The starting design is an 89-residue helical minibinder that lies against the ACT-like domain of mitochondrial threonine dehydratase from Saccharomyces cerevisiae.

Target sequence: RIISFEFPERPGALTRFLGGLSDSWNLTLFHYRNHGADIGKVLAGISVPPRENLTFQKFLEDLGYTYHDETD

Starting binder sequence: SPALARSIIRNYEKLLRVIYDQYKAGELEIDPRIARLMADAFSKVAPGAAKLMERVAAIAKKHPHPSEGVKQEILDLLDQAIKVLKALQ

This is the structural model for those sequences.
Amino acid sequence: RIISFEFPERPGALTRFLGGLSDSWNLTLFHYRNHGADIGKVLAGISVPPRENLTFQKFLEDLGYTYHDETD
Amino acid sequence: SPALARSIIRNYEKLLRVIYDQYKAGELEIDPRIARLMADAFSKVAPGAAKLMERVAAIAKKHPHPSEGVKQEILDLLDQAIKVLKALQ
């Protein structure tokens, strides 16, 4: 999956993202974008086993960051 | 719990390995803000790695267009942070 996120540039934002990733999910890319704002834009590639798609969707919703699924 | 802490540390290592590979390949610039966010994230469970990321942030701030020598310093610090995280697992 390729997901774009709007990360708040606040303490703990990255910890919440990384702390919620399952061991069976793999980061495949991580591109930080945006300059001068309090919100960082991140493009993340995450490999998720198909059996865990519902769990991954719940993770995205529980994280509460603005996101868009860029996977095609 | 110790198992949860190791799982979080493993995910920190996964992130740094992706960043290391992308930076080495010339596919990524190191933004000092993301390096500082990583230092903050590591600080409770991996303070040694957090210190290394603070050094990365300082170098990236001082050198927005790093020479090959500065790039190698950043890669060496990232590699050291990865090793610290690995050792905590």

The binder's first helix runs along a target helix and the strand spanning target N26 to H35. A binder loop meets target H31 and Y32, and the second helix reaches target P11 and L14. All structures and binding effects described here are computed predictions, not experimental findings. Each mutant is made from, and compared with, the best design so far, called the template.

What happens with A to L at position 41, where the second helix rests an alanine on target L14? The mutant ranks lower and is set aside. The model cannot place it reliably, so its contacts are unknown. Leucine may need more room than this spot offers.

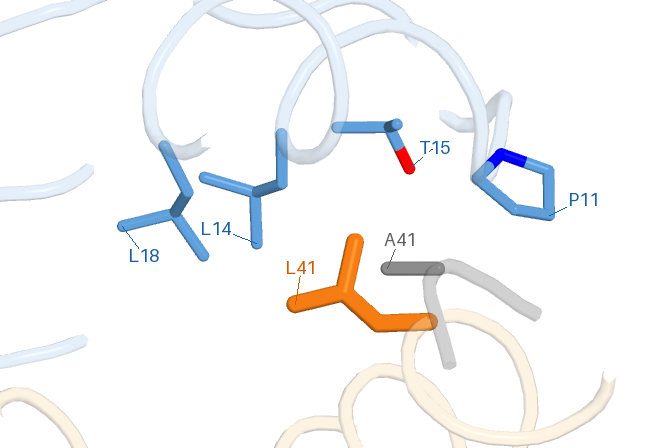
A to L at position 41, with the old side chain gray, the new one orange and target P11, L14, T15 and L18 blue. These views use one predicted model apiece and draw its polar contacts as dashes; the text goes by what most predictions agree on, which may be fewer bonds.

In the first helix, binder L15 touches target L14, L18, L27 and F30, while binder V18 covers target L27, T28 and L29. What follows from L to D at position 15 with V to E at position 18? By the model, this mutant is less likely to bind, and the template stays. No dependable pose emerges. Burying carboxylates against a largely nonpolar surface is probably costly, though the substitutions are not tested separately.

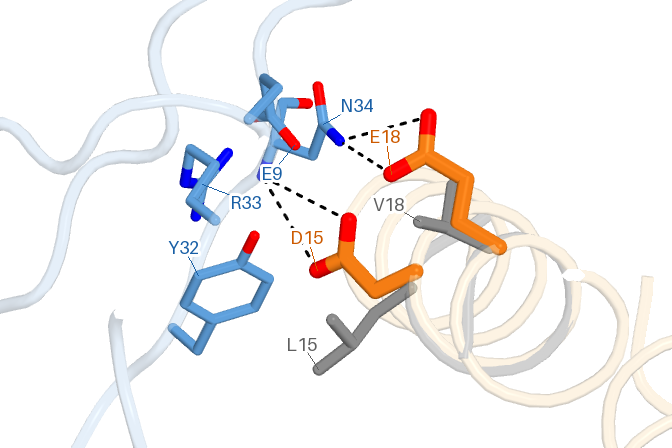
L to D at position 15 and V to E at position 18, with the old binder laid onto the new pose and target E9, Y32, R33 and N34 drawn.

How does the first helix take Y to W at position 12 with Q to N at position 22? The tyrosine contacts target L18, and the glutamine lies against target L29 while hydrogen bonding to the backbone of target F30. The pair is predicted to be harmful and is dropped. The binder's placement becomes uncertain; tryptophan may be too bulky, or asparagine may fit the strand poorly.

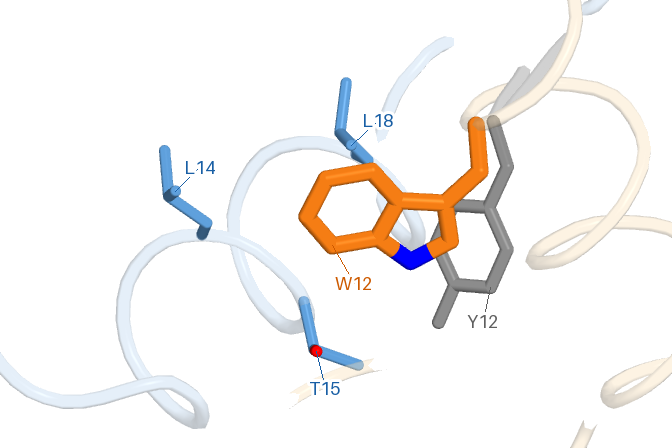
Y to W at position 12, near target L14, T15 and L18.

Binder Q22 still holds target L29 and F30, and binder D31, in the loop, leans on target Y32. What comes of Q to Y at position 22 with D to Q at position 31? This mutant ranks below the template and is not kept. With no trustworthy pose, contacts cannot explain why, although a large ring might crowd the target strand.

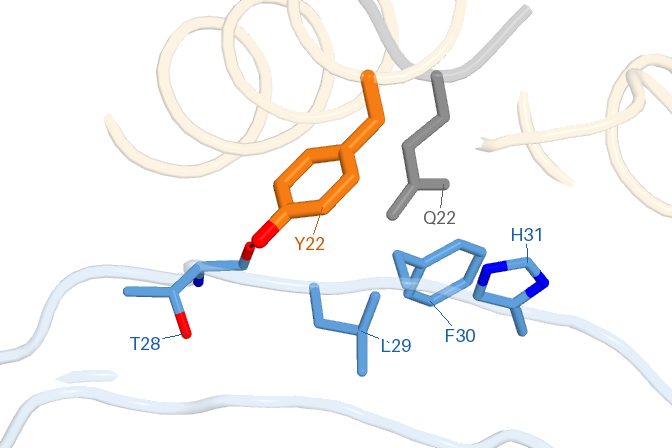
Q to Y at position 22, beside target T28, L29, F30 and H31.

What about S to K at position 7 with L to H at position 37? The serine, in the first helix, hydrogen bonds to target D23, and the leucine, in the second, only grazes target R10 and L14. The mutant ranks higher and becomes the template. Binder K7 bonds to the backbone of target G19, and binder H37 meets target I39. The first helix gains contacts with target L14, T15 and L18, while some others, including binder I34 with target F30, disappear. Either substitution could be helping the helices settle.

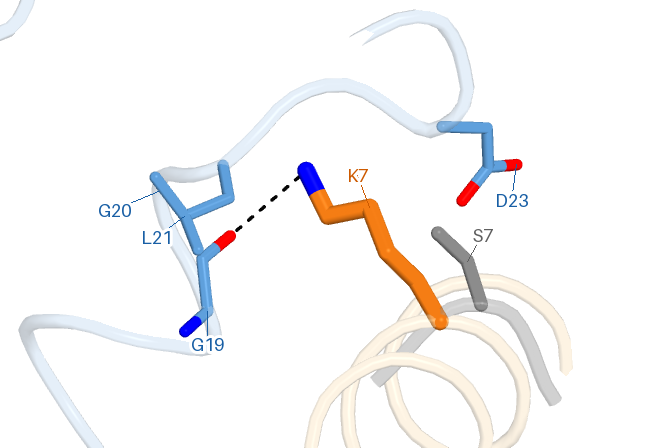
S to K at position 7, with target G19, G20, L21 and D23.

Binder R10, in the first helix, forms a salt bridge with target D23, and binder Q22 bonds to the backbone of target F30. How does R to N at position 10 fare with Q to F at position 22? The model finds binding less likely, so neither is retained. The asparagine hardly reaches target D23, and the phenylalanine rests on target L29 without a hydrogen bond. The nonpolar contact may not repay the polar ones given up.

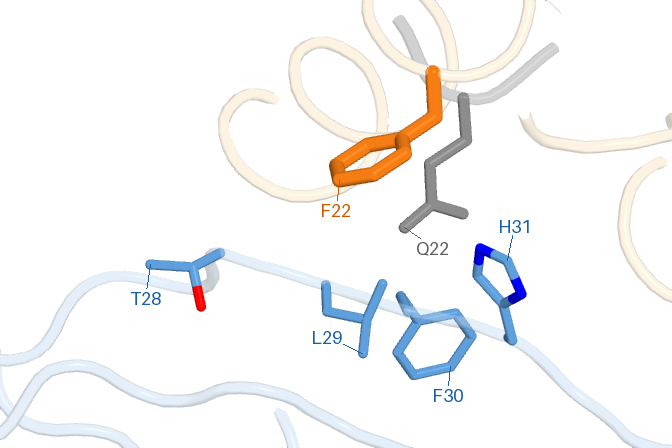
Q to F at position 22, alongside target T28 through H31.

What is the effect of I to M at position 19 with H to D at position 37? The isoleucine, in the first helix, brushes target F30, and the histidine touches target I39. Together the substitutions are predicted to be harmful, and the template stands. Neither new residue keeps a steady contact, and the first helix loses its recent gains along the target helix. That reversal suggests the histidine helps seat the binder, but the methionine could also be responsible.

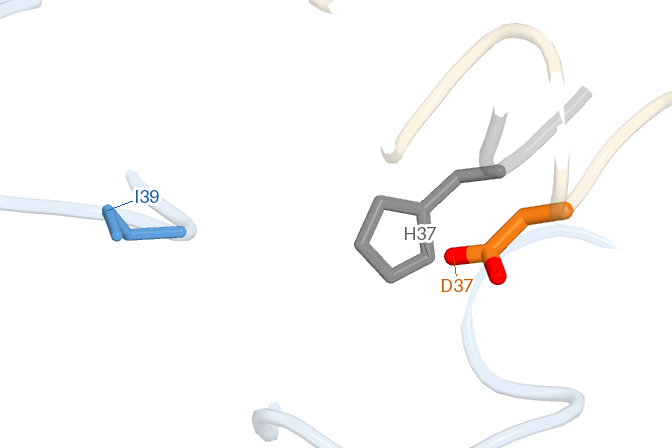
H to D at position 37, with target I39.

What does Q to V at position 22 do alone, replacing the glutamine that bonds to the backbone of target F30? It ranks far lower and is discarded. The model finds no convincing way to seat the binder. Valine is nonpolar and branches close to the backbone, so it plausibly suits neither its own helix nor the polar backbone of the target strand. The missing hydrogen bond need not be the main cause.

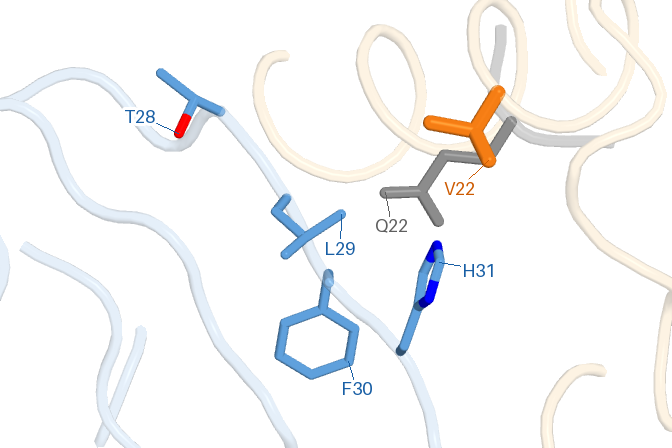
Q to V at position 22, near target T28 through H31.

Among the binder's loop residues, L28 touches target H31, while H63 has no lasting target contact. Where does L to I at position 28 with H to D at position 63 rank? It ranks higher, and both substitutions enter the template. The isoleucine keeps target H31, and the aspartate stays off the interface. Binder Y12 gains target T15, and binder I34 exchanges target I39 for F30. A small adjustment of the loop may be the reason, though neither substitution can be credited alone.

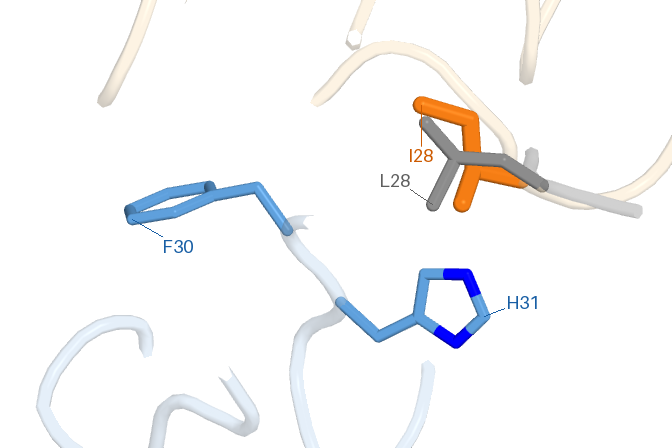
L to I at position 28, beside target F30 and H31.

Binder Y12 now lies across target L14, T15 and L18, hydrogen bonding to that threonine, and binder I34, in the second helix, contacts target L14, F30 and Y32. What results from Y to G at position 12 with I to L at position 34? By the model, the mutant is far more likely to bind, and it takes over as template. The glycine scarcely meets target L18, while the leucine keeps target F30 and Y32. Binder L4, N11 and L15 gain target G19, L21 and L18, respectively, although binder K7 loses its bond to target G19. Removing the ring may let the first helix lie closer, and leucine may fit the aromatic patch better.

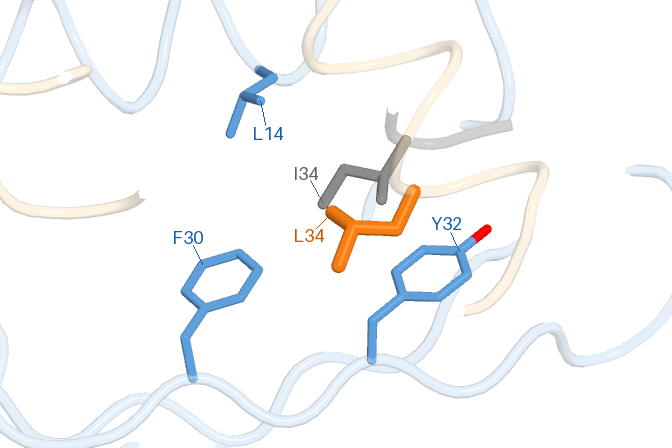
I to L at position 34, among target L14, F30 and Y32.

How does the template respond to M to A at position 38 with D to H at position 63? The methionine, in the second helix, sits on target L14, and the aspartate has no stable target partner. The pair is predicted to be harmless, but brings no gain and is left out. The alanine only skims target L14, and a few first-helix contacts lapse. Other binder residues around that leucine may cover it well enough.

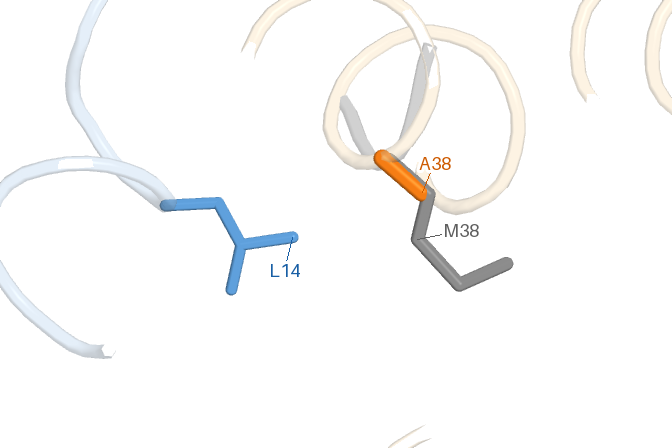
M to A at position 38, next to target L14.

Binder D31 rests against target Y32, so what does D to P at position 31 do? The ranking is about the same, and the template is unchanged. Proline preserves the tyrosine contact. Binder R33 loses hydrogen bonds to target N34 and G36, while binder R10 gains one to the backbone of target D23. The loop apparently accommodates a rigid residue here.

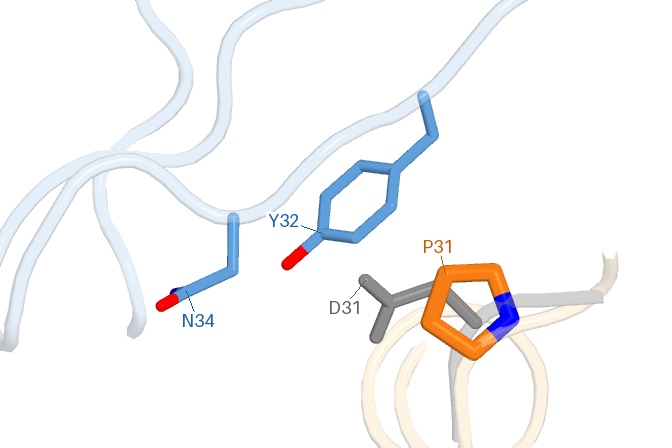
D to P at position 31, with target Y32 and N34.

What follows from N to M at position 11 with Q to S at position 22? The asparagine, in the first helix, touches target L18 and L21 and bonds to their backbones; the glutamine contacts target L29 and bonds to the backbone of target F30. The mutant ranks about level with the template and is not adopted. Methionine lies along target L18, L21 and D23, serine just brushes target H31, and binder K7 gains a salt bridge to target D23. New contacts may offset the lost hydrogen bonds, and a small polar serine may sit by the strand without crowding it.

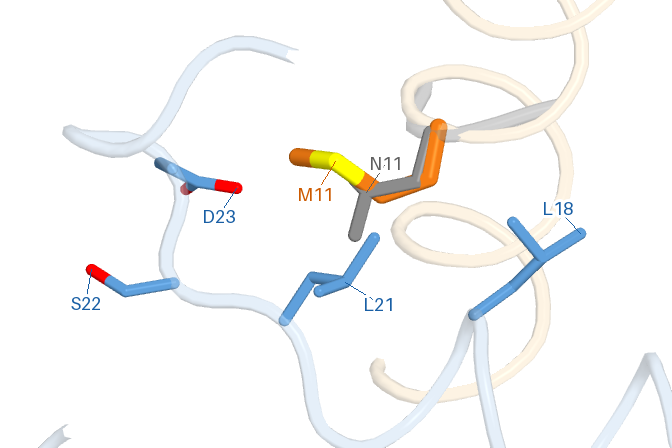
N to M at position 11, near target L18, L21, S22 and D23.

Binder L15 nestles among target L14, L18, L27 and F30, while binder H37 now hydrogen bonds to target E9 and touches target L14 and Y32. What happens with L to Y at position 15 and H to N at position 37? Predicted binding becomes far less likely, and both are rejected. There is no reliable pose to inspect. Tyrosine may overfill the nonpolar pocket, though losing the histidine could matter too.

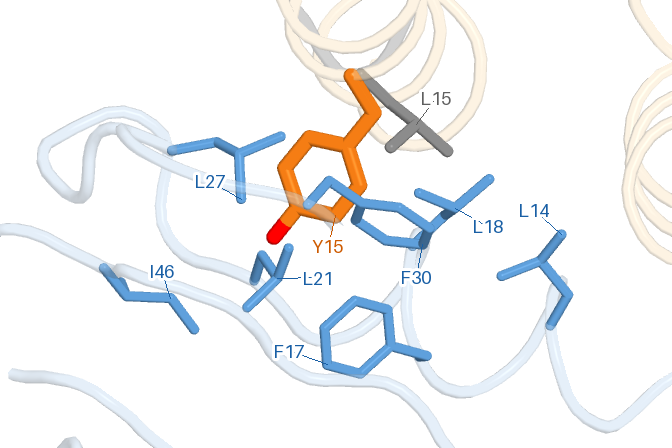
L to Y at position 15, with target residues including L14, L18, L27 and F30.

How does D to E at position 31 compare, at the loop site touching target Y32? It ranks slightly higher and is carried into the template. Glutamate keeps the same partner, and binder I19 now settles against target F30. The longer side chain may allow a subtle shift while preserving the charge.

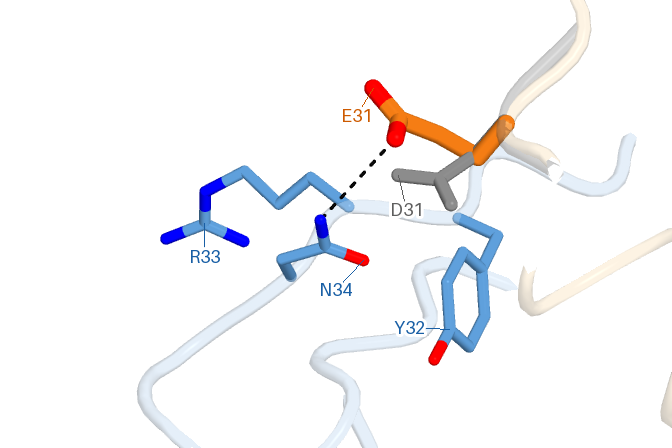
D to E at position 31, beside target Y32, R33 and N34.

Binder V18 spans target L27, T28 and L29. What does V to L at position 18 change? By the model, binding is about as likely as before, so valine stays. The leucine also reaches target F30, but binder Q22 loses its contact with target L29. The gain and loss may cancel.

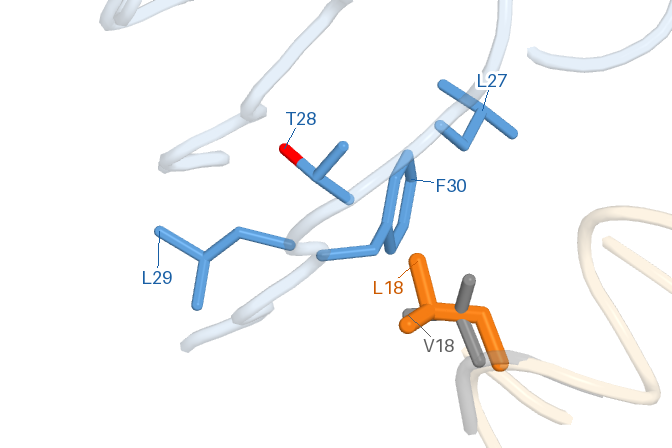
V to L at position 18, along target L27 through F30.

What about K to E at position 86, a fourth-helix site with no persistent target contact? The charge reversal is predicted to be harmless, with no advantage, and the template keeps its lysine. Glutamate does not engage the target either, which probably explains the indifference.

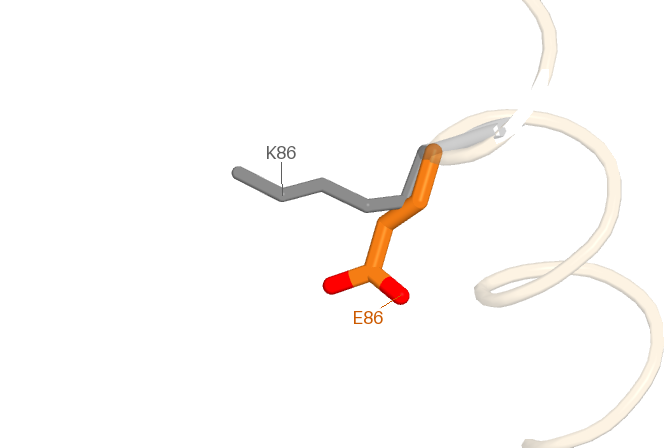
K to E at position 86, with no target residue close enough to be drawn.

Binder E31 contacts target Y32, and binder L34 lies against target F30 and Y32. Where does E to H at position 31 with L to K at position 34 leave the design? It ranks far lower, and the template holds. The histidine makes no steady contact. The lysine keeps target Y32 and bonds to the backbone of target I39 but leaves target F30, while binder R33 slips off target Y32 and N34. A charge probably suits this aromatic patch poorly, although the loop substitution may share the blame.

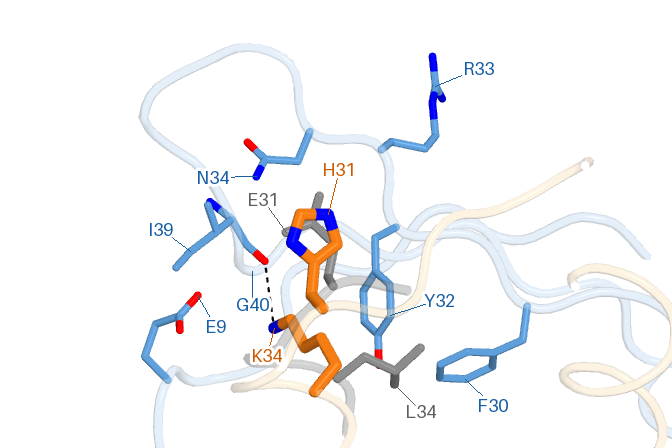
L to K at position 34 and E to H at position 31, with target residues including F30, Y32, N34 and I39.

The best design overall is the template produced by D to E at position 31, which ranks far above the start. It also carries K7, G12, I28, L34, H37 and D63.

Final binder sequence: SPALARKIIRNGEKLLRVIYDQYKAGEIEIEPRLARHMADAFSKVAPGAAKLMERVAAIAKKDPHPSEGVKQEILDLLDQAIKVLKALQ

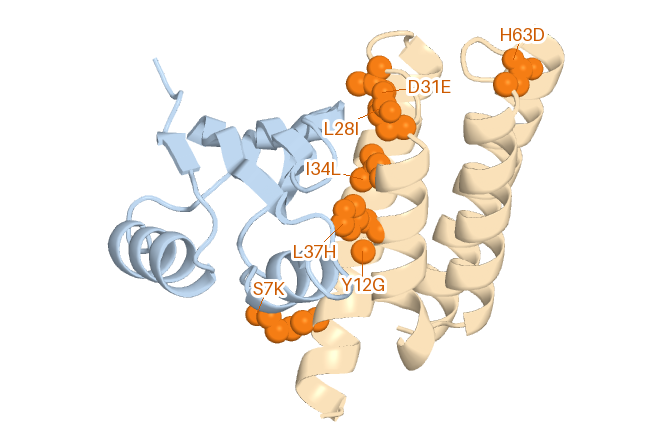
The whole final complex, with the target pale blue, the binder pale orange and side chains that differ from the start as orange spheres.

The predictions favor a binder that covers target L14, L18, L27, F30 and Y32 with medium-sized aliphatic side chains: leucine at binder positions 15 and 34, valine or leucine at 18, and isoleucine at 19. Small residues suit the sites facing the target helix, with alanine at 41 and glycine at 12, the latter tested only together with leucine at 34. Around this core, the favored design sets binder K7, N11, K14 and Q22 against the target backbone, binder I28 and E31 against target H31 and Y32, and binder H37 against target E9. There is some latitude at binder positions 11, 31 and 38, and at the remote position 86.

The clearest things to avoid, by the model, are valine at binder position 22 and leucine at 41, each tested alone. Position 22 does best with glutamine, with serine tolerated in one pairing. Paired substitutions also argue, less directly, against charges at 15, 18 or 34, large rings at 12, 15 or 22, and aspartate or asparagine in place of histidine at 37.